How do you grip a patch of protein made mostly of β-strands, where greasy side chains lie right beside charged ones? This site on a heat-shock protein from Pseudoalteromonas mixes phenylalanine and methionine with arginine and lysine, so a binder has to cover nonpolar surface without stranding charges away from water. Our candidate is an 80-residue minibinder. Every structure and binding outcome here is inferred by computation, and none is measured.

Target sequence: MKNSILLCLMCVLMACSSTGKVTREQLKHSHWQLAQVDGRLVTEALPIEIEFLDALQVVGFAGCNRFFAEGNMASETLKLSQLGMTRKSCGDVLDAREMQFLDMLQQGVTVTIQNNKLHLNGQQTWQFKALDAEPLTN

Starting binder: NNANDTFRINLEIDEDDGVTMEEEEGEVSDEGQYITYRQAYEDLGEFMEDASPARRERIEELREEARERMEELRRRIERQ

This is the structural model for those sequences.
Amino acid sequence: MKNSILLCLMCVLMACSSTGKVTREQLKHSHWQLAQVDGRLVTEALPIEIEFLDALQVVGFAGCNRFFAEGNMASETLKLSQLGMTRKSCGDVLDAREMQFLDMLQQGVTVTIQNNKLHLNGQQTWQFKALDAEPLTN
Amino acid sequence: NNANDTFRINLEIDEDDGVTMEEEEGEVSDEGQYITYRQAYEDLGEFMEDASPARRERIEELREEARERMEELRRRIERQ
Repeated sequence: MKNSILLCLMCVLMACSSTGKVTREQLKHSHWQLAQVDGRLVTEALPIEIEFLDALQVVGFAGCNRFFAEGNMASETLKLSQLGMTRKSCGDVLDAREMQFLDMLQQGVTVTIQNNKLHLNGQQTWQFKALDAEPLTN
Repeated sequence: NNANDTFRINLEIDEDDGVTMEEEEGEVSDEGQYITYRQAYEDLGEFMEDASPARRERIEELREEARERMEELRRRIERQ
């Protein structure tokens, strides 16, 4: 009797925590790699990456240079500020994509997470896959 | 002016084995500066992979400089 009640409570709590809006807690300590832009697969050898830290600070790789920024989340809108980055050149194509990505994040994007994929929706829709540990066998 | 407000660490490699590391000032926290210097330290390490002995020596000097600035920033952050 007591064990059955406890199991039911735990199931309900888990279900409630998995729905709704993207929260700071969902982003905290997560690491993502770019897979698509506007539905087109990314083919670069070194795709863009973004990692969310405590206090929603952001570090990442923008295609050529690595960067740091302060993240601010109001409702479902993420906006980066106080950007710090290295500056080296990787050619016009990668440099342009880097600027496009960081400019969009500085303007602000709508954030959604579905099926363990991160979507940053601004002028374009950038879809990321999670960089999780490999699943356990069995 | 977001472009002028970015803290940057410019890493340039010259044809004559010259390597430079120069900062552009921007509005970024001490923590952000620390992380940016750490990123520069790592990028400099990648430049060493096919570097001549002279270029490698110069890169090692710049990596030590970046590490020293990181230590100064770490101490400043701890006092806050």

Mutations are always in the binder, and each trial builds on the working design, meaning the best one so far.

## Trial 1: S29→M and D43→Y

This variant's predicted binding falls far short of the starting design's. In the binder's first helix, D43 hydrogen-bonds to target T86 and forms a salt bridge with target K88, while loop residue S29 only grazes the surface. The variant has no reliable modelled placement. Trading a carboxylate for a bulky, neutral ring is a plausible cause, though the two mutations can't be separated.

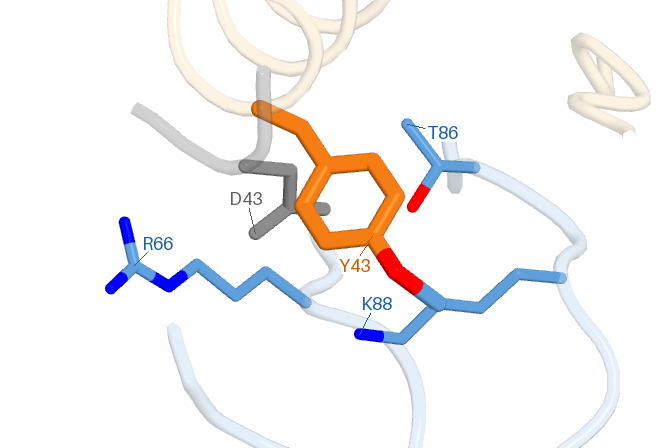
D43→Y near target R66, T86 and K88, with the old side chain in gray, the new one in orange and target residues in blue. Dashes in these pictures mark polar contacts in a single prediction; the text counts only contacts that most of the models share.

## Trial 2: L11→N

The binder bearing L11→N is predicted to do far worse than the working design. L11, in the first strand, makes a backbone hydrogen bond with target R87, and the mutant can't be docked convincingly. Asparagine offers the same backbone groups, so the trouble may lie in its polarity or its weaker preference for strands.

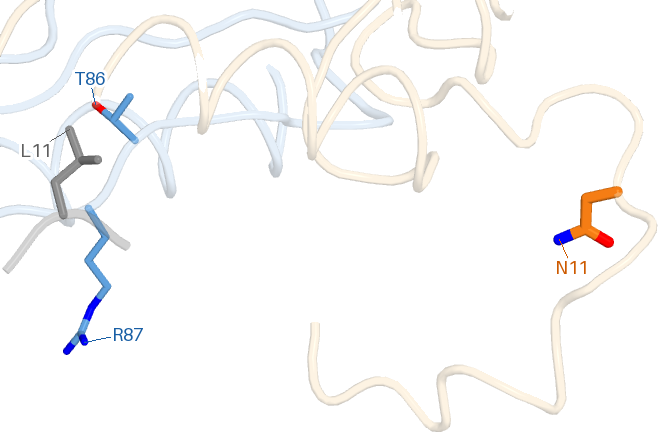
L11→N, overlaid on the earlier design's pose, beside target T86 and R87.

## Trial 3: I35→F and T36→M

Put simply, this pair is expected to make the binder stick less tightly. Both helix positions actually reach further: F35 keeps isoleucine's contacts with target V59 and F68 and adds R66 and F67, while M36 extends from target M85 to F67, F68 and G84. But binder E42 loses its salt bridge to target R66, which may offset the extra packing.

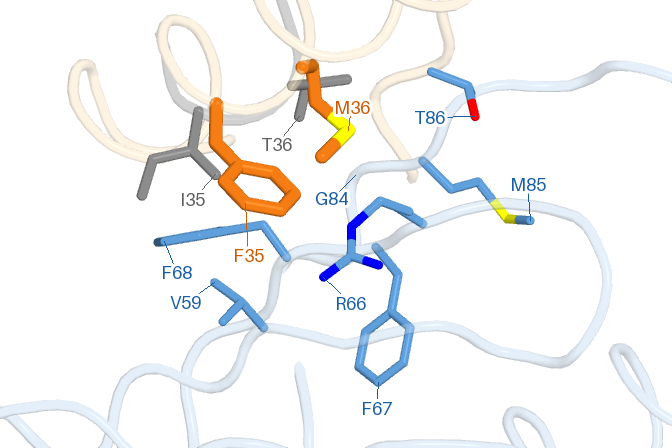
I35→F and T36→M among target V59, R66, F67, F68 and M85.

## Trial 4: F7→W, S29→Q and A40→V

The computed verdict on these three is weaker binding. W7 keeps the backbone pairing with target L83 and M85, V40 skims target T86 as alanine does, and Q29 gains a hydrogen bond to target E70. Binder D5 also picks up target S81 and Q82. Those gains seem not to cover the losses, as binder T6 leaves target M85 and binder E42 parts from target R66.

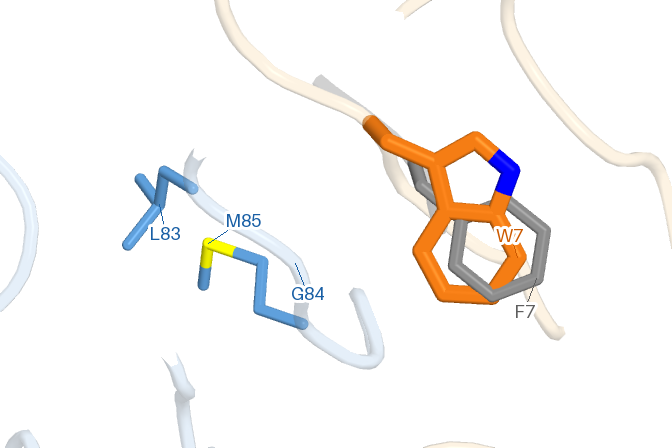
F7→W alongside target L83, G84 and M85.

## Trial 5: I9→V, I35→L and D43→V

This variant is predicted to bind far less tightly than the working design. Beforehand, I9 pairs its backbone with target M85 and R87, and I35 rests against target V59 and F68. Afterwards, no dependable complex emerges. Those two swaps are fairly conservative, so suspicion falls on V43, which can't reproduce aspartate's polar bonds.

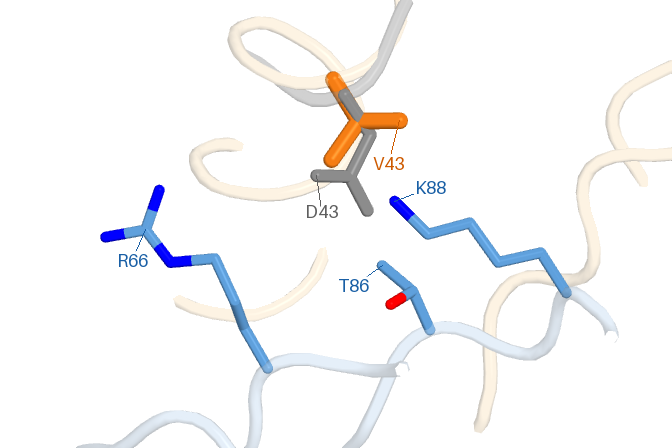
D43→V, superimposed on the earlier pose, with target R66, T86 and K88.

## Trial 6: N10→W, G32→D and I35→S

With these mutations, the complex is expected to form far less readily. N10 normally lies against target R87, while G32 brushes target F68 and I35 covers it. The variant's position is uncertain, but a charge and a small polar group would make poor neighbours for that aromatic ring, and tryptophan may crowd the strand.

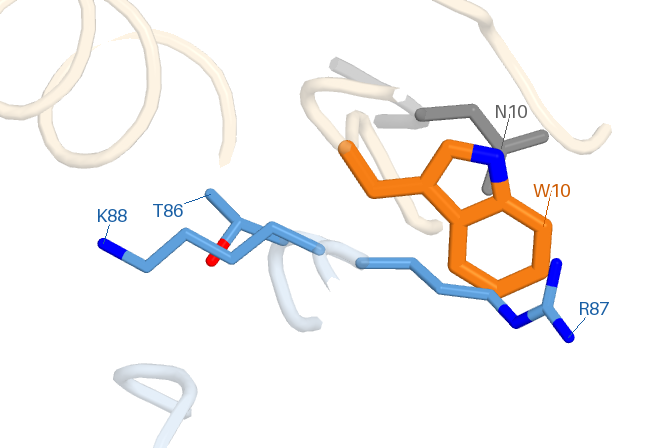
N10→W, placed on the earlier pose, near target T86, R87 and K88.

## Trial 7: N2→L, E31→D and A40→E

Modelled binding for this variant lags far behind the working design's. The original residues make only glancing contact, with target Q106, Q57 and T86 respectively, and the mutant has no trustworthy pose. The contacts don't explain so large a drop.

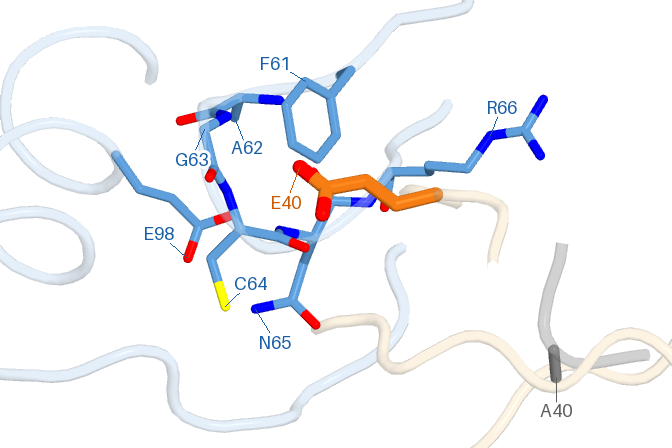
A40→E, overlaid on the earlier pose, with target F61 through R66 and E98.

## Trial 8: F7→W and Q39→R

The binder carrying this pair performs far worse in the prediction. F7 pairs through its backbone with target L83 and M85. On the helix, Q39 lies across target R66 and F67 and hydrogen-bonds to the latter's backbone. No clear binding mode survives, perhaps because the new arginine puts a positive charge beside target R66, although W7 may contribute.

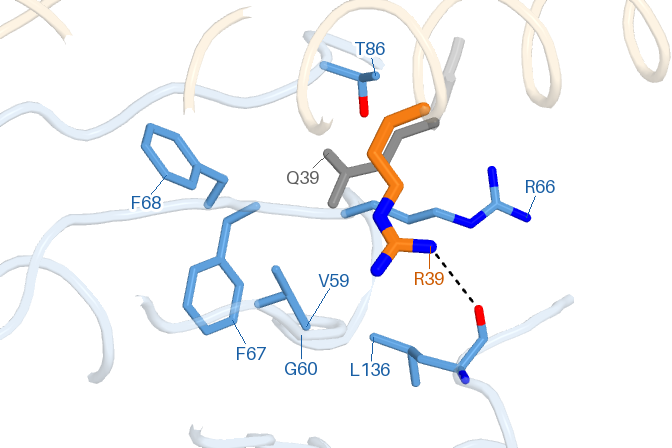
Q39→R with target residues including R66, F67, F68 and T86.

## Trial 9: F7→L

In short, F7→L is predicted to leave the binder sticking about as before. Leucine preserves the backbone bonds to target L83 and M85, although binder T6 slips off target M85 and binder V28 off target F68. The aromatic ring looks dispensable, but with nothing gained, the working design keeps F7.

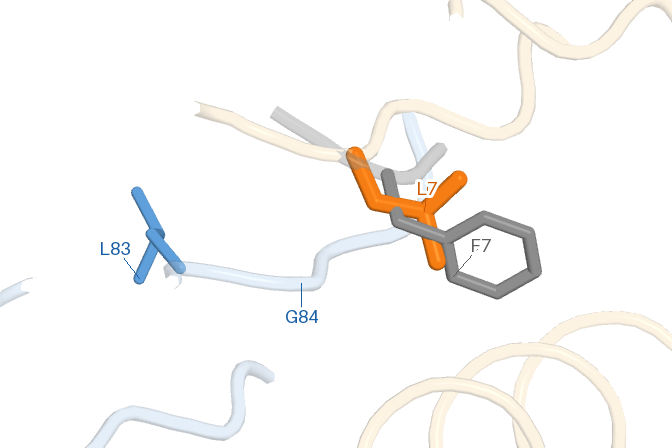
F7→L next to target L83 and G84.

## Trial 10: A3→D and N4→D

The computed verdict on this pair is improved binding. Neither position in the N-terminal loop touches the target steadily, before or after, so direct contacts offer no explanation. Added negative charge might attract the site's arginines and lysine from a distance. Both aspartates join the working design.

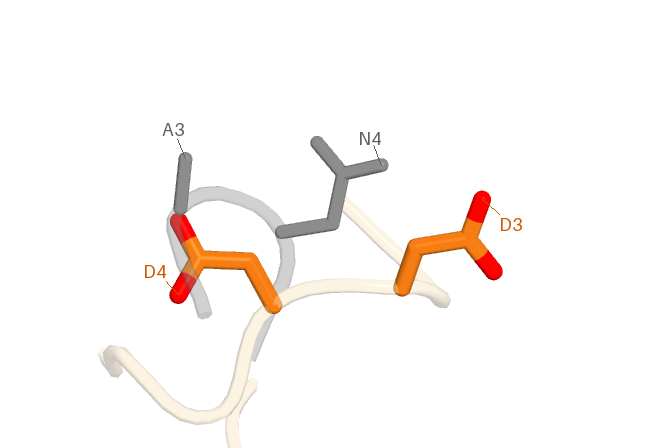
A3→D and N4→D, with no target residue close enough to draw.

## Trial 11: Q39→F

The Q39→F variant is predicted to bind far less tightly than the new working design. Glutamine touches target R66 and F67 and hydrogen-bonds to the F67 backbone, whereas the phenylalanine variant can't be placed with confidence. A rigid ring may fit poorly among the neighbours it has in this design.

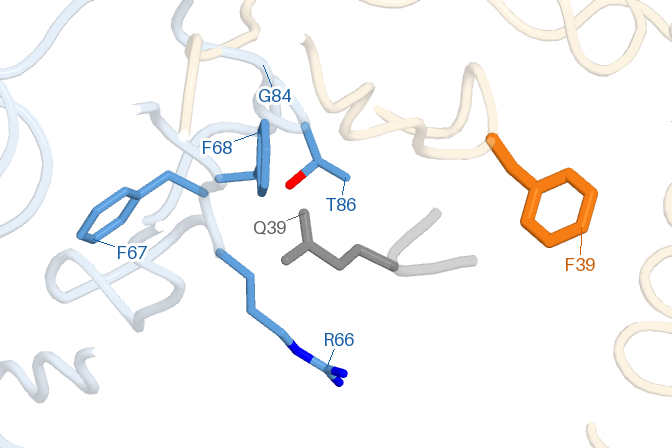
Q39→F, superimposed on the earlier pose, among target R66, F67, F68 and T86.

## Trial 12: F7→I, Q39→V and D43→I

If the binder takes on these three, its complex is expected to form far less readily. They replace the ring lying against target G84, the amide bonded to target F67 and the carboxylate serving target T86 and K88. No credible docking remains. Lost polar bonds could be responsible, as could β-branched residues straining this stretch of helix.

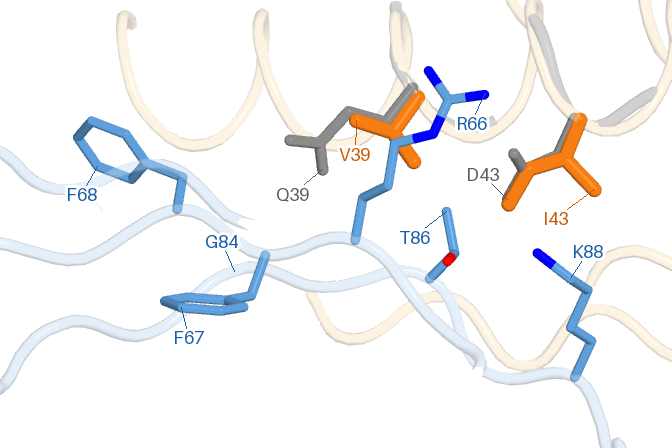
Q39→V and D43→I, laid over the earlier pose, with target R66, F67, T86 and K88.

## Trial 13: E27→D, E31→D and D43→L

This variant's computed binding falls far below the working design's. E27 and E31 only skim target Q82 and Q57, and both keep their charge. Without a reliable structure the cause is uncertain, but leucine suits helices well, which points toward the missing salt bridge to target K88.

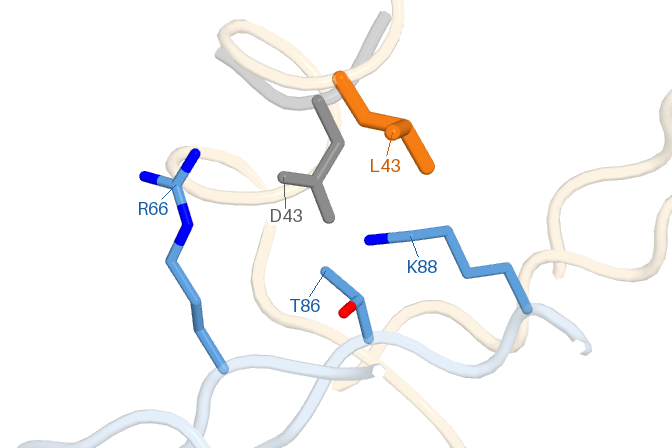
D43→L, overlaid on the earlier pose, beside target R66, T86 and K88.

## Trial 14: F7→A and Q39→L

The binder bearing this pair is predicted to underperform the working design. A7 keeps the strand pairing but no longer reaches target G84, and L39 still touches target R66 and F67 but gives up the hydrogen bond. New backbone bonds around target Q82 and L83 apparently don't compensate, especially as binder T6 and V28 lose their hold on target M85 and F68.

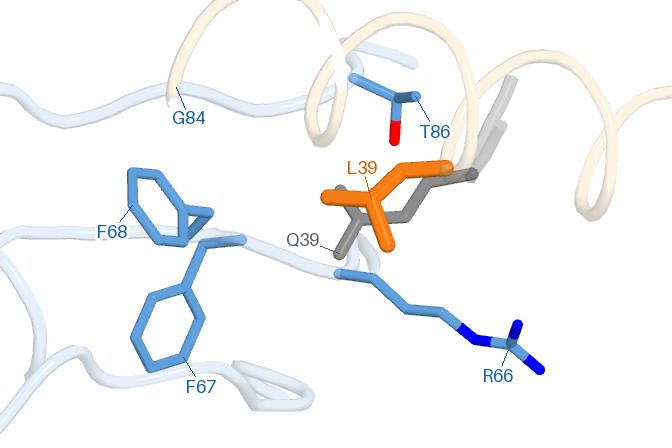
Q39→L near target R66, F67, F68 and T86.

## Trial 15: E31→A and E42→P

Put plainly, these mutations make the modelled binder stick far less tightly. E31 sits at the fringe near target Q57, while E42 forms a salt bridge with target R66. The mutant finds no convincing pose. Proline removes that charge and also lacks the backbone NH a helix relies on, making it the likelier cause.

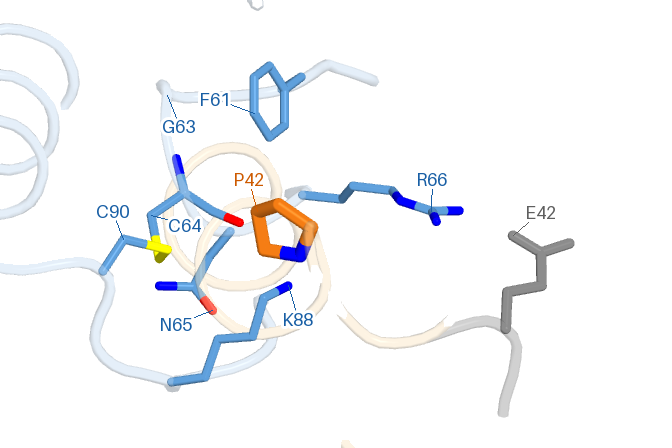
E42→P, placed on the earlier pose, with target residues including N65, R66 and K88.

## Trial 16: T36→I

The predicted verdict on T36→I is stronger binding. Threonine contacts target G84 and M85, and isoleucine extends that footprint to F67 and T86. It keeps the branched shape while replacing a hydroxyl with hydrocarbon, which probably suits this largely nonpolar patch. The gain comes even though binder Q39 shifts from target F67 to T86, losing its hydrogen bond, and binder E42 lets go of target R66. I36 is carried forward.

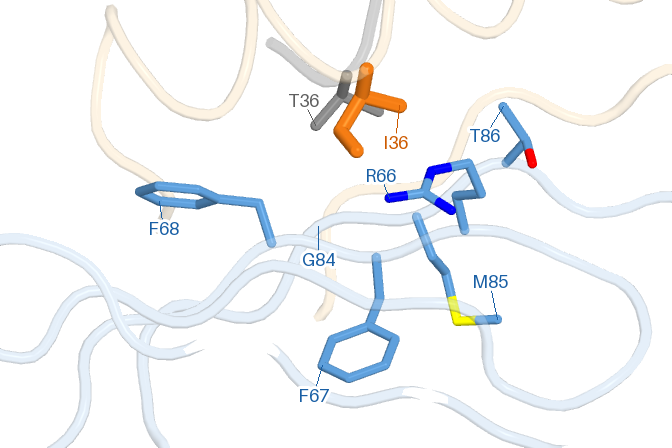
T36→I against target F67, G84, M85 and T86.

## Trial 17: E15→D, E27→D and Q39→F

This variant is predicted to bind far more tightly than the working design. In the loops little changes: position 15 still has no steady contact, and 27 still grazes target Q82 and L83. Where Q39 meets target R66 and T86, F39 lies against R66 and F67, with a backbone hydrogen bond to R66. Binder I36 now reaches target F68, and binder E42 and D43 both form salt bridges with target R66.

Q39→F alone fares very badly in trial 11, so context matters. I36 may reshape the interface to accommodate the ring, but the accompanying aspartates could also play a part. All three mutations are kept.

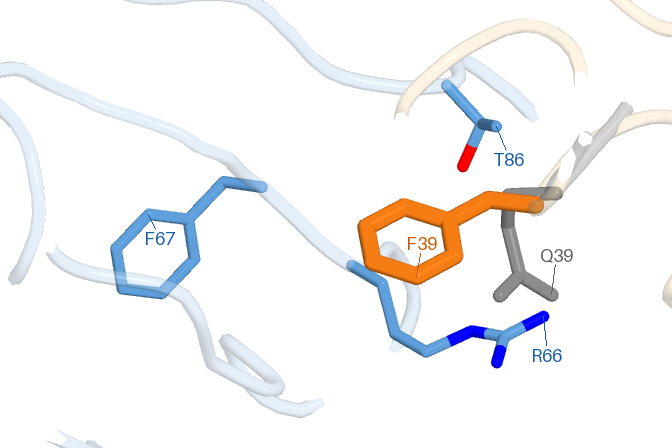
Q39→F beside target R66, F67 and T86.

## What this target wants

The best design combines A3→D, N4→D, E15→D, E27→D, T36→I and Q39→F, and is predicted to bind far better than the start, with a confidently modelled interface.

Final binder: NNDDDTFRINLEIDDDDGVTMEEEEGDVSDEGQYIIYRFAYEDLGEFMEDASPARRERIEELREEARERMEELRRRIERQ

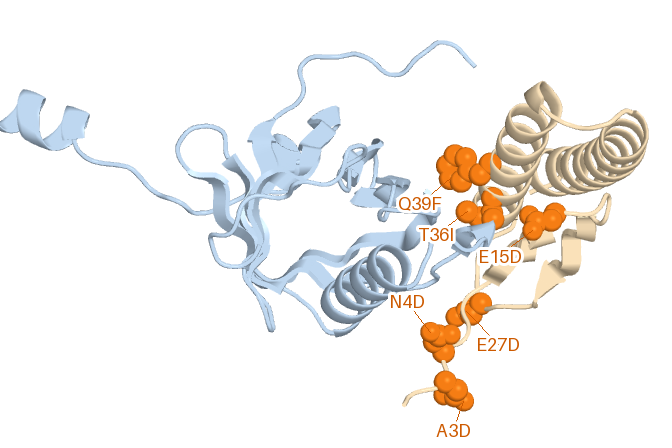
The whole final complex, with the target in pale blue, the binder in pale orange and side chains that differ from the start as orange spheres.

The predictions favor a binder strand whose positions 7, 9 and 11 pair backbone to backbone with target L83, M85 and R87. Phenylalanine or leucine serves at 7, and leucine is much preferred to asparagine at 11.

On the helix, they favor nonpolar side chains over target F67, F68 and M85: isoleucine at 35 and 36, and phenylalanine at 39, the last only in the company of I36, D15 and D27. Acidic residues border that patch, with binder E42 and D43 meeting target R66, binder D43 also meeting target K88, and binder E24 meeting target R87. Extra negative charge near the N-terminus helps too.

The predictions argue most consistently against replacing D43, since every variant lacking it does far worse, though always alongside other mutations. Proline at 42, arginine at 39 and serine at 35 look risky on similarly mixed evidence. More contacts alone don't ensure better predicted binding, and a side chain that fails once may deserve another try after its neighbours change.